Biochemist: The target is kinesin light chain from Rotaria sordida: MGEYSKALTLYERGLEIWKIALPPNHPDLASSYGNIGNVYDNMGEYSKALSSHERSLEIHKIALPPNHPDLAASYNNIGNVYYKMGDYSKALSYYEKAHEIDRKTLPPNHPHIAQSKRSIDNVKKKM

The starting minibinder is: LIKLIKEFLEEAKEVFGGDEDFKELIKLLEEIFELAKNPSKESAEKAKKLYEEAKEIFDSIENEEHSDIGGEMKKLFYLLVQYIENRVKSQ

Predicted starting complex, target first:
Amino acid sequence: MGEYSKALTLYERGLEIWKIALPPNHPDLASSYGNIGNVYDNMGEYSKALSSHERSLEIHKIALPPNHPDLAASYNNIGNVYYKMGDYSKALSYYEKAHEIDRKTLPPNHPHIAQSKRSIDNVKKKM
Amino acid sequence: LIKLIKEFLEEAKEVFGGDEDFKELIKLLEEIFELAKNPSKESAEKAKKLYEEAKEIFDSIENEEHSDIGGEMKKLFYLLVQYIENRVKSQ
Repeated sequence: MGEYSKALTLYERGLEIWKIALPPNHPDLASSYGNIGNVYDNMGEYSKALSSHERSLEIHKIALPPNHPDLAASYNNIGNVYYKMGDYSKALSYYEKAHEIDRKTLPPNHPHIAQSKRSIDNVKKKM
Repeated sequence: LIKLIKEFLEEAKEVFGGDEDFKELIKLLEEIFELAKNPSKESAEKAKKLYEEAKEIFDSIENEEHSDIGGEMKKLFYLLVQYIENRVKSQ
């Protein structure tokens, strides 16, 4: 608990630096929001985790091409939070968005395709 | 900006000062931060060398639990090196 709180403080200080040093839709801002989202996820603060990951996703949608791997990672991160919350319908929806990008951009035998398909299969078992 | 960077470094020491790899990264970052106070072609070259030393450590911690904080430090290294180089170009 205290370890996550100290890590969160450090990531938030970094985010303030980047808000000054970078343009408002810079990908490094998205990665900082993503890091904060992961800390909240580990703390069990799922509403705050979703808020941070959604800000990261919003920046990625503006800054990146529509099939960029970082978009898939953002969708997968949000899916993971919904999975931990027990909202399997939303988790499935986000996992499918990540998988669709991976299918369009990676060779058919790429490990990420198998991994995203496993995430989909796992959440369907819970439904 | 300088105040925020100092606060970042002090907090990083508090949280990660016990980890030898992060301790060394913080030390290198503090050295580059001091070089940024007096930009010159010499300090830009020194900052680049310090960044190259840090890259070996970044590679060592890539799969560690705290690799995300290594990423934040890497961005800060890059920001400071670019700051020094830009100040030298404006001479």

Structural biologist: All structures and effects here come from comparing computed models, not from measurements.

Biochemist: What happens with tyrosine in place of the binder's Phe8 and threonine in place of Glu11?

Structural biologist: The variant ranks better and becomes the current lead. Tyr8 keeps the old ring's contacts with target Leu10, Arg13, Gly14 and Ile17. Thr11 stays against target Leu10 but trades Thr9 for a hydrogen bond to Arg13. That may help offset hydrogen bonds lost by binder Glu72 and Lys75, though either change could be responsible.

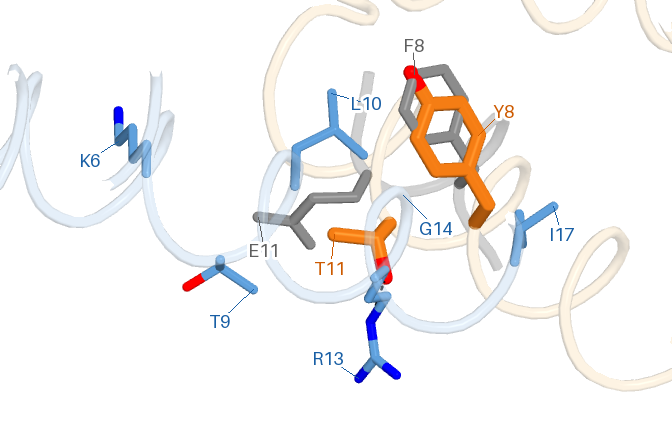
Tyr8 and Thr11 beside target Leu10, Arg13 and Ile17, with old side chains gray, new ones orange and target residues blue. Dashes in these pictures mark polar contacts in a single prediction; the discussion ignores those that don't recur across predictions.

Biochemist: And alanine in place of Leu1, with glutamine in place of Lys75?

Structural biologist: That is predicted to diminish binding. Position 1 lets go of target Ile20, while Gln75 keeps target Trp18 but loses Asp28, which probably prefers a positive neighbor.

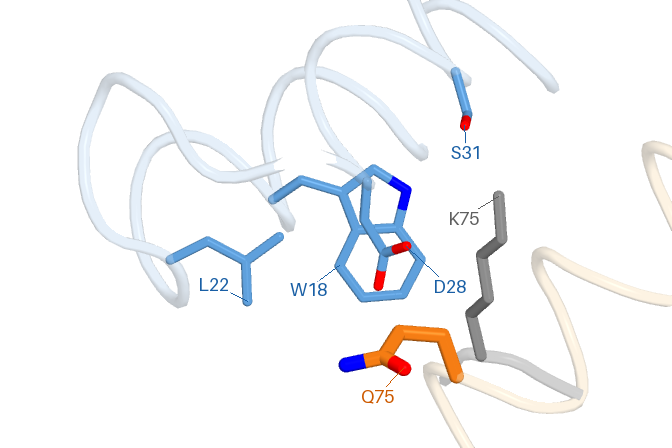
Glutamine in place of Lys75, near target Trp18 and Asp28.

Biochemist: What about glutamine in place of Glu7, tyrosine in place of Glu72 and asparagine in place of Leu76?

Structural biologist: It ranks far worse, with no reliable placement of the binder. The original residues supply a salt bridge to target Arg13, plus a hydrogen bond and packing at Trp18. Disturbing them together may be too costly.

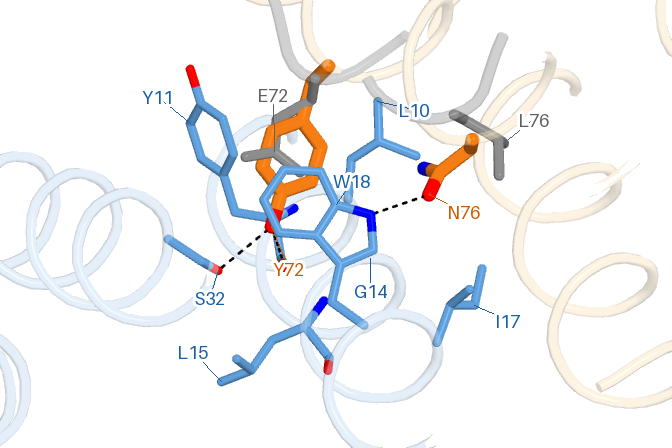
Tyr72 and Asn76 with target Tyr11 and Trp18.

Biochemist: Aspartate in place of Glu7, valine in place of Ala12 and tyrosine in place of Ile69?

Structural biologist: The calculation disfavors them. The shorter Asp7 loses the salt bridge to target Arg13, and Val12, despite its added bulk, only grazes target Leu10. Tyr69 still lies against target Ala7 and Leu10, but gives up both packing and a backbone hydrogen bond to Tyr11.

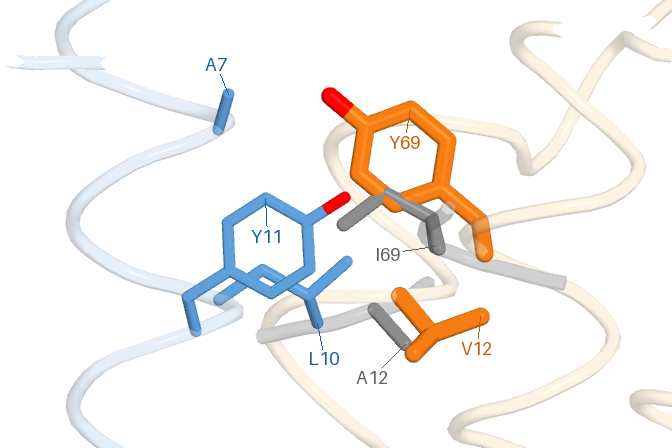
Tyr69 and Val12 near target Ala7, Leu10 and Tyr11.

Biochemist: How about valine in place of Thr11 and alanine in place of Leu79?

Structural biologist: This pair is predicted to destabilize the complex. Valine resembles threonine in shape but lacks the hydroxyl, and the hydrogen bond to target Arg13 disappears. Ala79 seems too short to reach target Trp18 and Ala21 as leucine does.

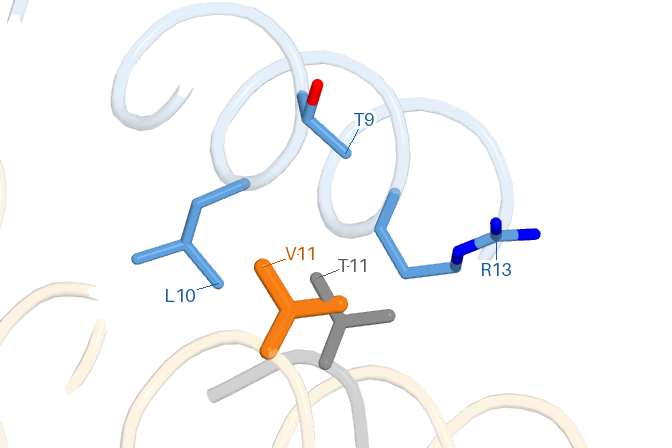
Valine in place of Thr11, beside target Thr9, Leu10 and Arg13.

Biochemist: Arginine in place of Glu7, with lysine in place of Tyr8?

Structural biologist: They are strongly disfavored, and the model settles on no convincing complex. Plausibly, two new positive charges repel target Arg13, while removing the ring uncovers the nonpolar patch around target Leu10, Gly14 and Ile17.

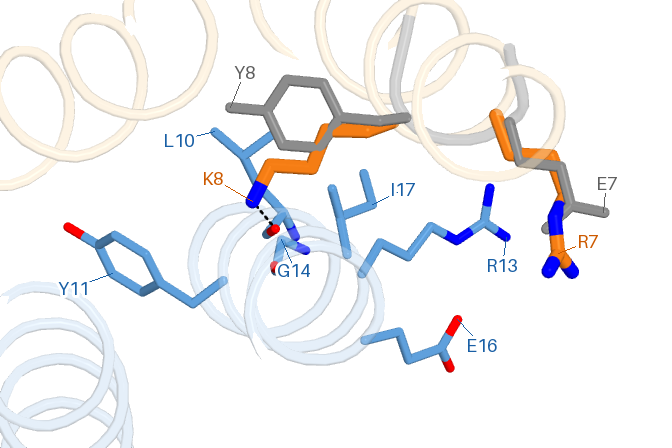
Arg7 and Lys8 with target Leu10, Arg13 and Ile17.

Biochemist: What of valine in place of Leu1, methionine in place of Glu7 and aspartate in place of Glu72?

Structural biologist: That variant ranks worse. Val1 preserves contact with target Ile20, and Met7 touches target Arg13 but cannot pair with its charge. Asp72, one carbon shorter than glutamate, loses the hydrogen bond to target Trp18, suggesting that reach matters there.

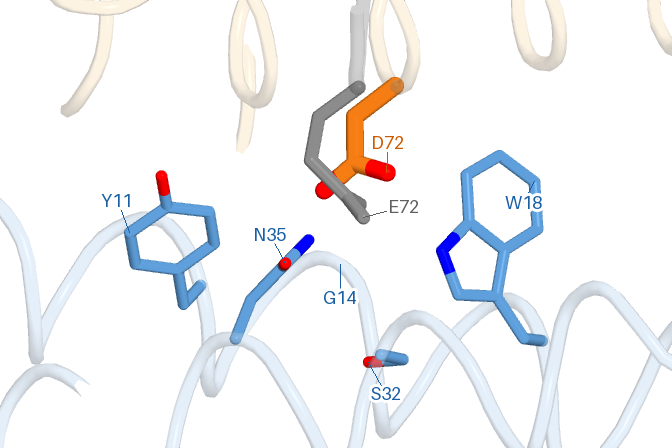
Aspartate in place of Glu72, near target Tyr11, Trp18 and Asn35.

Biochemist: Arginine in place of Lys75 and tryptophan in place of Leu76?

Structural biologist: Predicted binding diminishes sharply. In the current lead, both positions sit on the binder's fourth helix against target Trp18. Larger side chains might crowd it, but the modelled arrangement is too uncertain to tell.

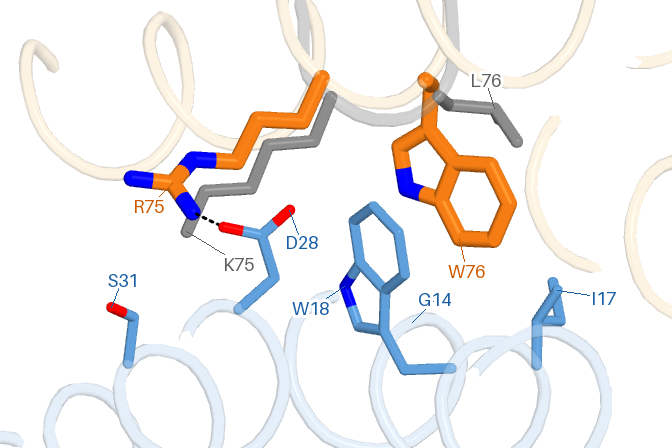
Arg75 and Trp76 with target Ile17, Trp18 and Asp28.

Biochemist: And phenylalanine in place of Leu1, glutamine in place of Phe16 and tyrosine in place of Leu76?

Structural biologist: These rank far worse, leaving no trustworthy new contacts to inspect. The replaced residues make nonpolar contacts with target Ile20, Leu10 and Trp18, respectively, so packing may suffer in several places.

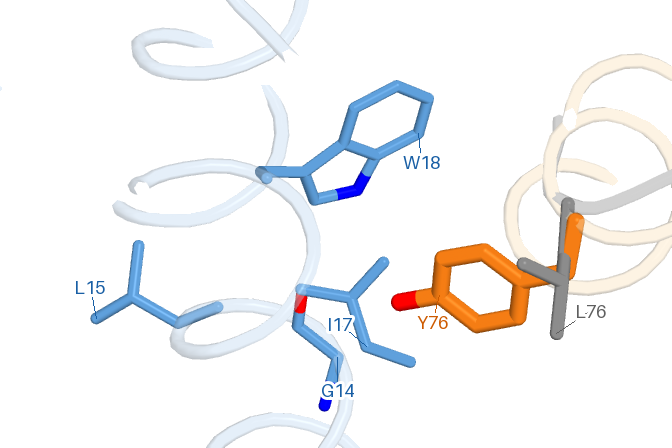
Tyrosine in place of Leu76, with target Gly14, Ile17 and Trp18.

Biochemist: What about glutamate back in place of Thr11, with tyrosine in place of Phe16?

Structural biologist: The ranking is essentially unchanged, so the current lead stays. Glu11 rests against target Thr9, Leu10 and Arg13 without threonine's hydrogen bond, and Tyr16 keeps the contact with target Leu10. Both changes may be neutral, or they may cancel.

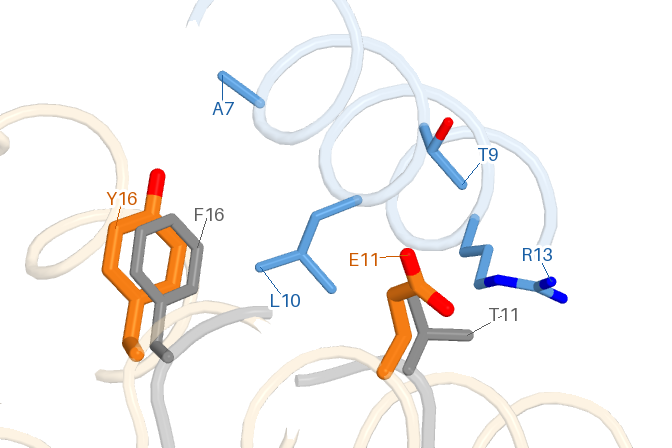
Glu11 and Tyr16 beside target Thr9, Leu10 and Arg13.

Biochemist: Proline in place of Glu72 and tyrosine in place of Leu76?

Structural biologist: The pair is disfavored. Tyr76 reaches target Ile17 as well as Trp18, but Pro72 loses the hydrogen bond to that tryptophan. Binder Ile69 also loses its backbone bond to target Tyr11, perhaps because proline distorts the helix.

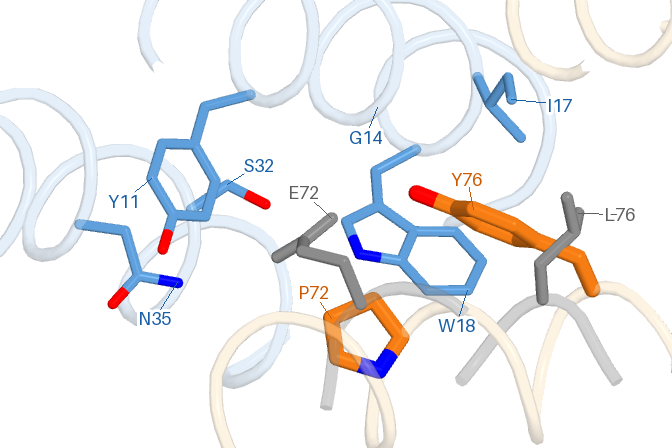
Pro72 and Tyr76 near target Tyr11, Ile17 and Trp18.

Biochemist: Valine in place of Ile5, tyrosine in place of Phe16 and asparagine in place of Asp19?

Structural biologist: Together they are predicted to boost binding, and all enter the current lead. Their own contacts don't explain why: Val5 draws back from target Ile17, Tyr16 stays on target Leu10, and loop position 19 has no lasting contact either way. Elsewhere, binder Glu72 and Leu76 gain packing against target Trp18 and Ile17, respectively, so the benefit may be indirect.

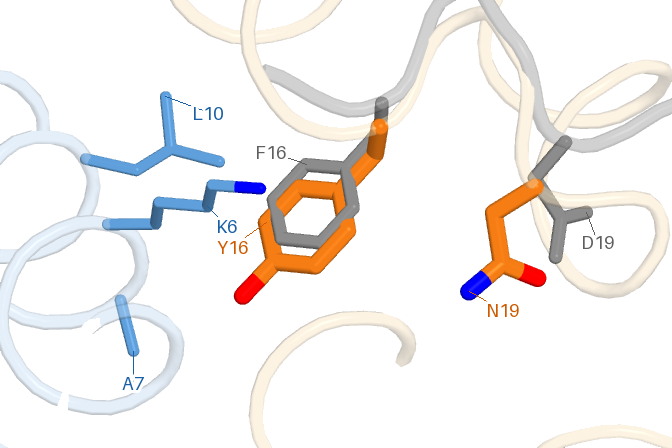
Tyr16 and Asn19, shown with target Lys6, Ala7 and Leu10.

Biochemist: How about alanine in place of Leu4 and proline in place of Glu64?

Structural biologist: This ranks far better, and both changes join the current lead. Ala4 gives up most of leucine's contact with target Glu16, Ile17 and Ile20. However, binder Val5 now settles against Ile17, and binder Tyr16 gains contact with target Lys6 and a hydrogen bond to the Ala7 backbone. A smaller residue may let the first helix seat better. Position 64 has no persistent target contact, though proline might steady the start of the fourth helix. Their contributions can't be separated.

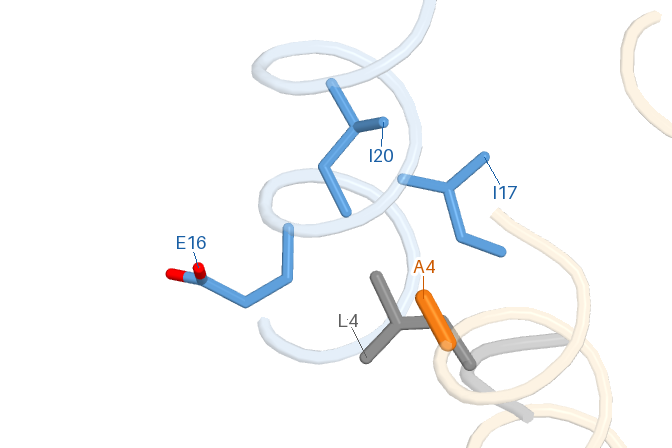
Alanine in place of Leu4, beside target Glu16, Ile17 and Ile20.

Biochemist: Glutamine in place of Glu65, glutamate in place of Asp68 and lysine in place of Leu76?

Structural biologist: They are predicted to destabilize the complex. Positions 65 and 68 remain peripheral. Lys76 touches target Gly14 and Trp18 besides Ile17, but brings charge into a largely nonpolar patch. That may be why binder Ile69 and Glu72 lose their hydrogen bonds to target Tyr11 and Trp18.

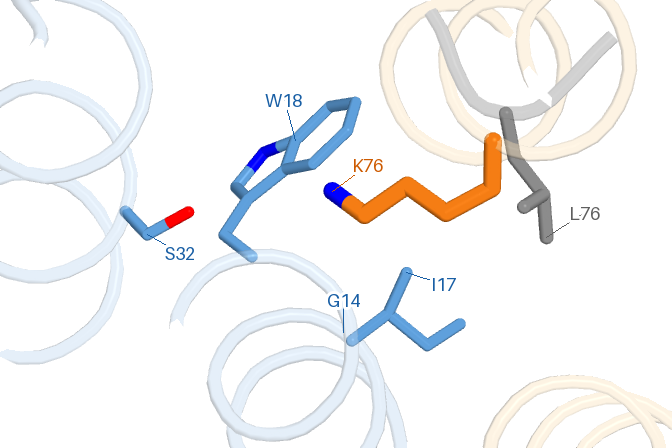
Lysine in place of Leu76, near target Gly14, Ile17 and Trp18.

Biochemist: And serine in place of Lys75, with isoleucine in place of Leu79?

Structural biologist: The calculation heavily disfavors that. Ile79 keeps target Ala21 and adds Trp18, but the short, neutral Ser75 loses the salt bridge that lysine makes to target Asp28 in the current lead. Binder Glu72 also loses a hydrogen bond to target Asn35. These polar losses probably outweigh the added packing.

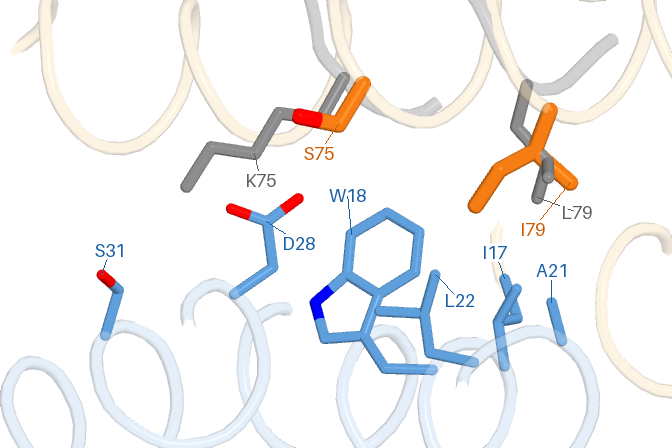
Ser75 and Ile79 with target Trp18, Ala21 and Asp28.

Biochemist: Tryptophan in place of Glu7 and tyrosine in place of Lys75?

Structural biologist: They are predicted to diminish binding greatly. Trp7 still lies against target Arg13, and Tyr75 even forms a hydrogen bond to target Asp28, but both salt bridges are gone, as is binder Ile69's backbone bond to target Tyr11. Rings appear to be poor substitutes for these charges.

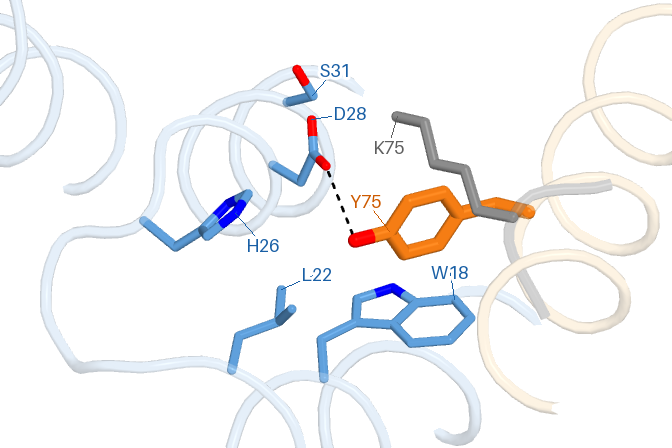
Tyrosine in place of Lys75, beside target Trp18 and Asp28.

Biochemist: What about glutamine in place of Glu72 and histidine in place of Leu76?

Structural biologist: The variant ranks worse. Gln72 stays against target Tyr11 but loses glutamate's hydrogen bonds to Trp18 and Asn35, and binder Ile69's backbone bond goes too. His76 adds contact with target Gly14 and Trp18, apparently without compensating.

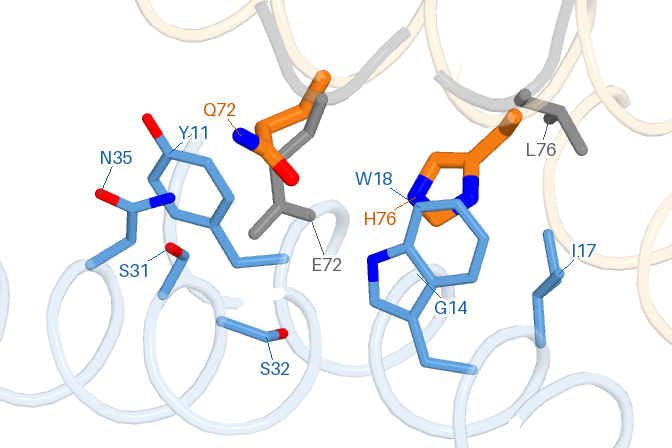
Gln72 and His76 near target Tyr11, Trp18 and Asn35.

Biochemist: Which design comes out best overall?

Structural biologist: The current lead, which ranks far better than the start and has a confidently predicted interface. It carries Ala4, Val5, Tyr8, Thr11, Tyr16, Asn19 and Pro64: LIKAVKEYLETAKEVYGGNEDFKELIKLLEEIFELAKNPSKESAEKAKKLYEEAKEIFDSIENPEHSDIGGEMKKLFYLLVQYIENRVKSQ

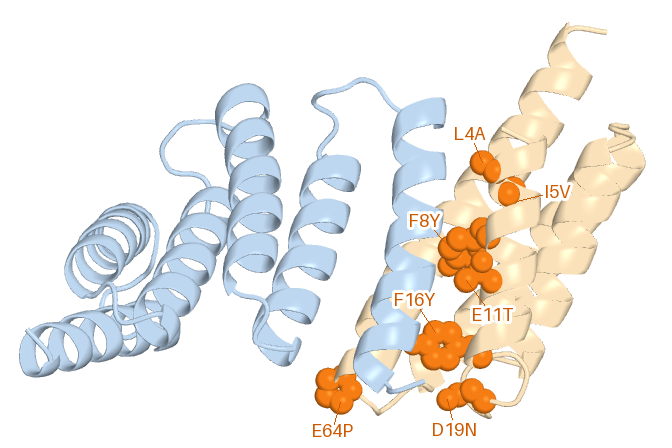
The final complex, with the target pale blue, the binder pale orange and side chains that differ from the start as orange spheres.

Biochemist: So what does this target want from a binder?

Structural biologist: The predictions favor two helices covering a nonpolar patch flanked by complementary charges, though grouped changes make each position's role an inference. On the first helix, that means a ring at 8 over target Leu10, Gly14 and Ile17, tyrosine at 16 reaching the target's Ala7 backbone, and glutamate at 7 paired with target Arg13. A small residue suits position 4, and threonine suits 11, where glutamate also seems tolerated.

On the fourth helix, they favor isoleucine at 69 against target Tyr11, glutamate at 72 bonding to target Trp18 and Asn35, lysine at 75 paired with target Asp28, and leucines at 76 and 79 against target Ile17 and Ala21. They argue against removing either salt bridge, shortening or neutralizing binder Glu72, or putting polar or bulky residues at 76, even when the replacement touches more of the target.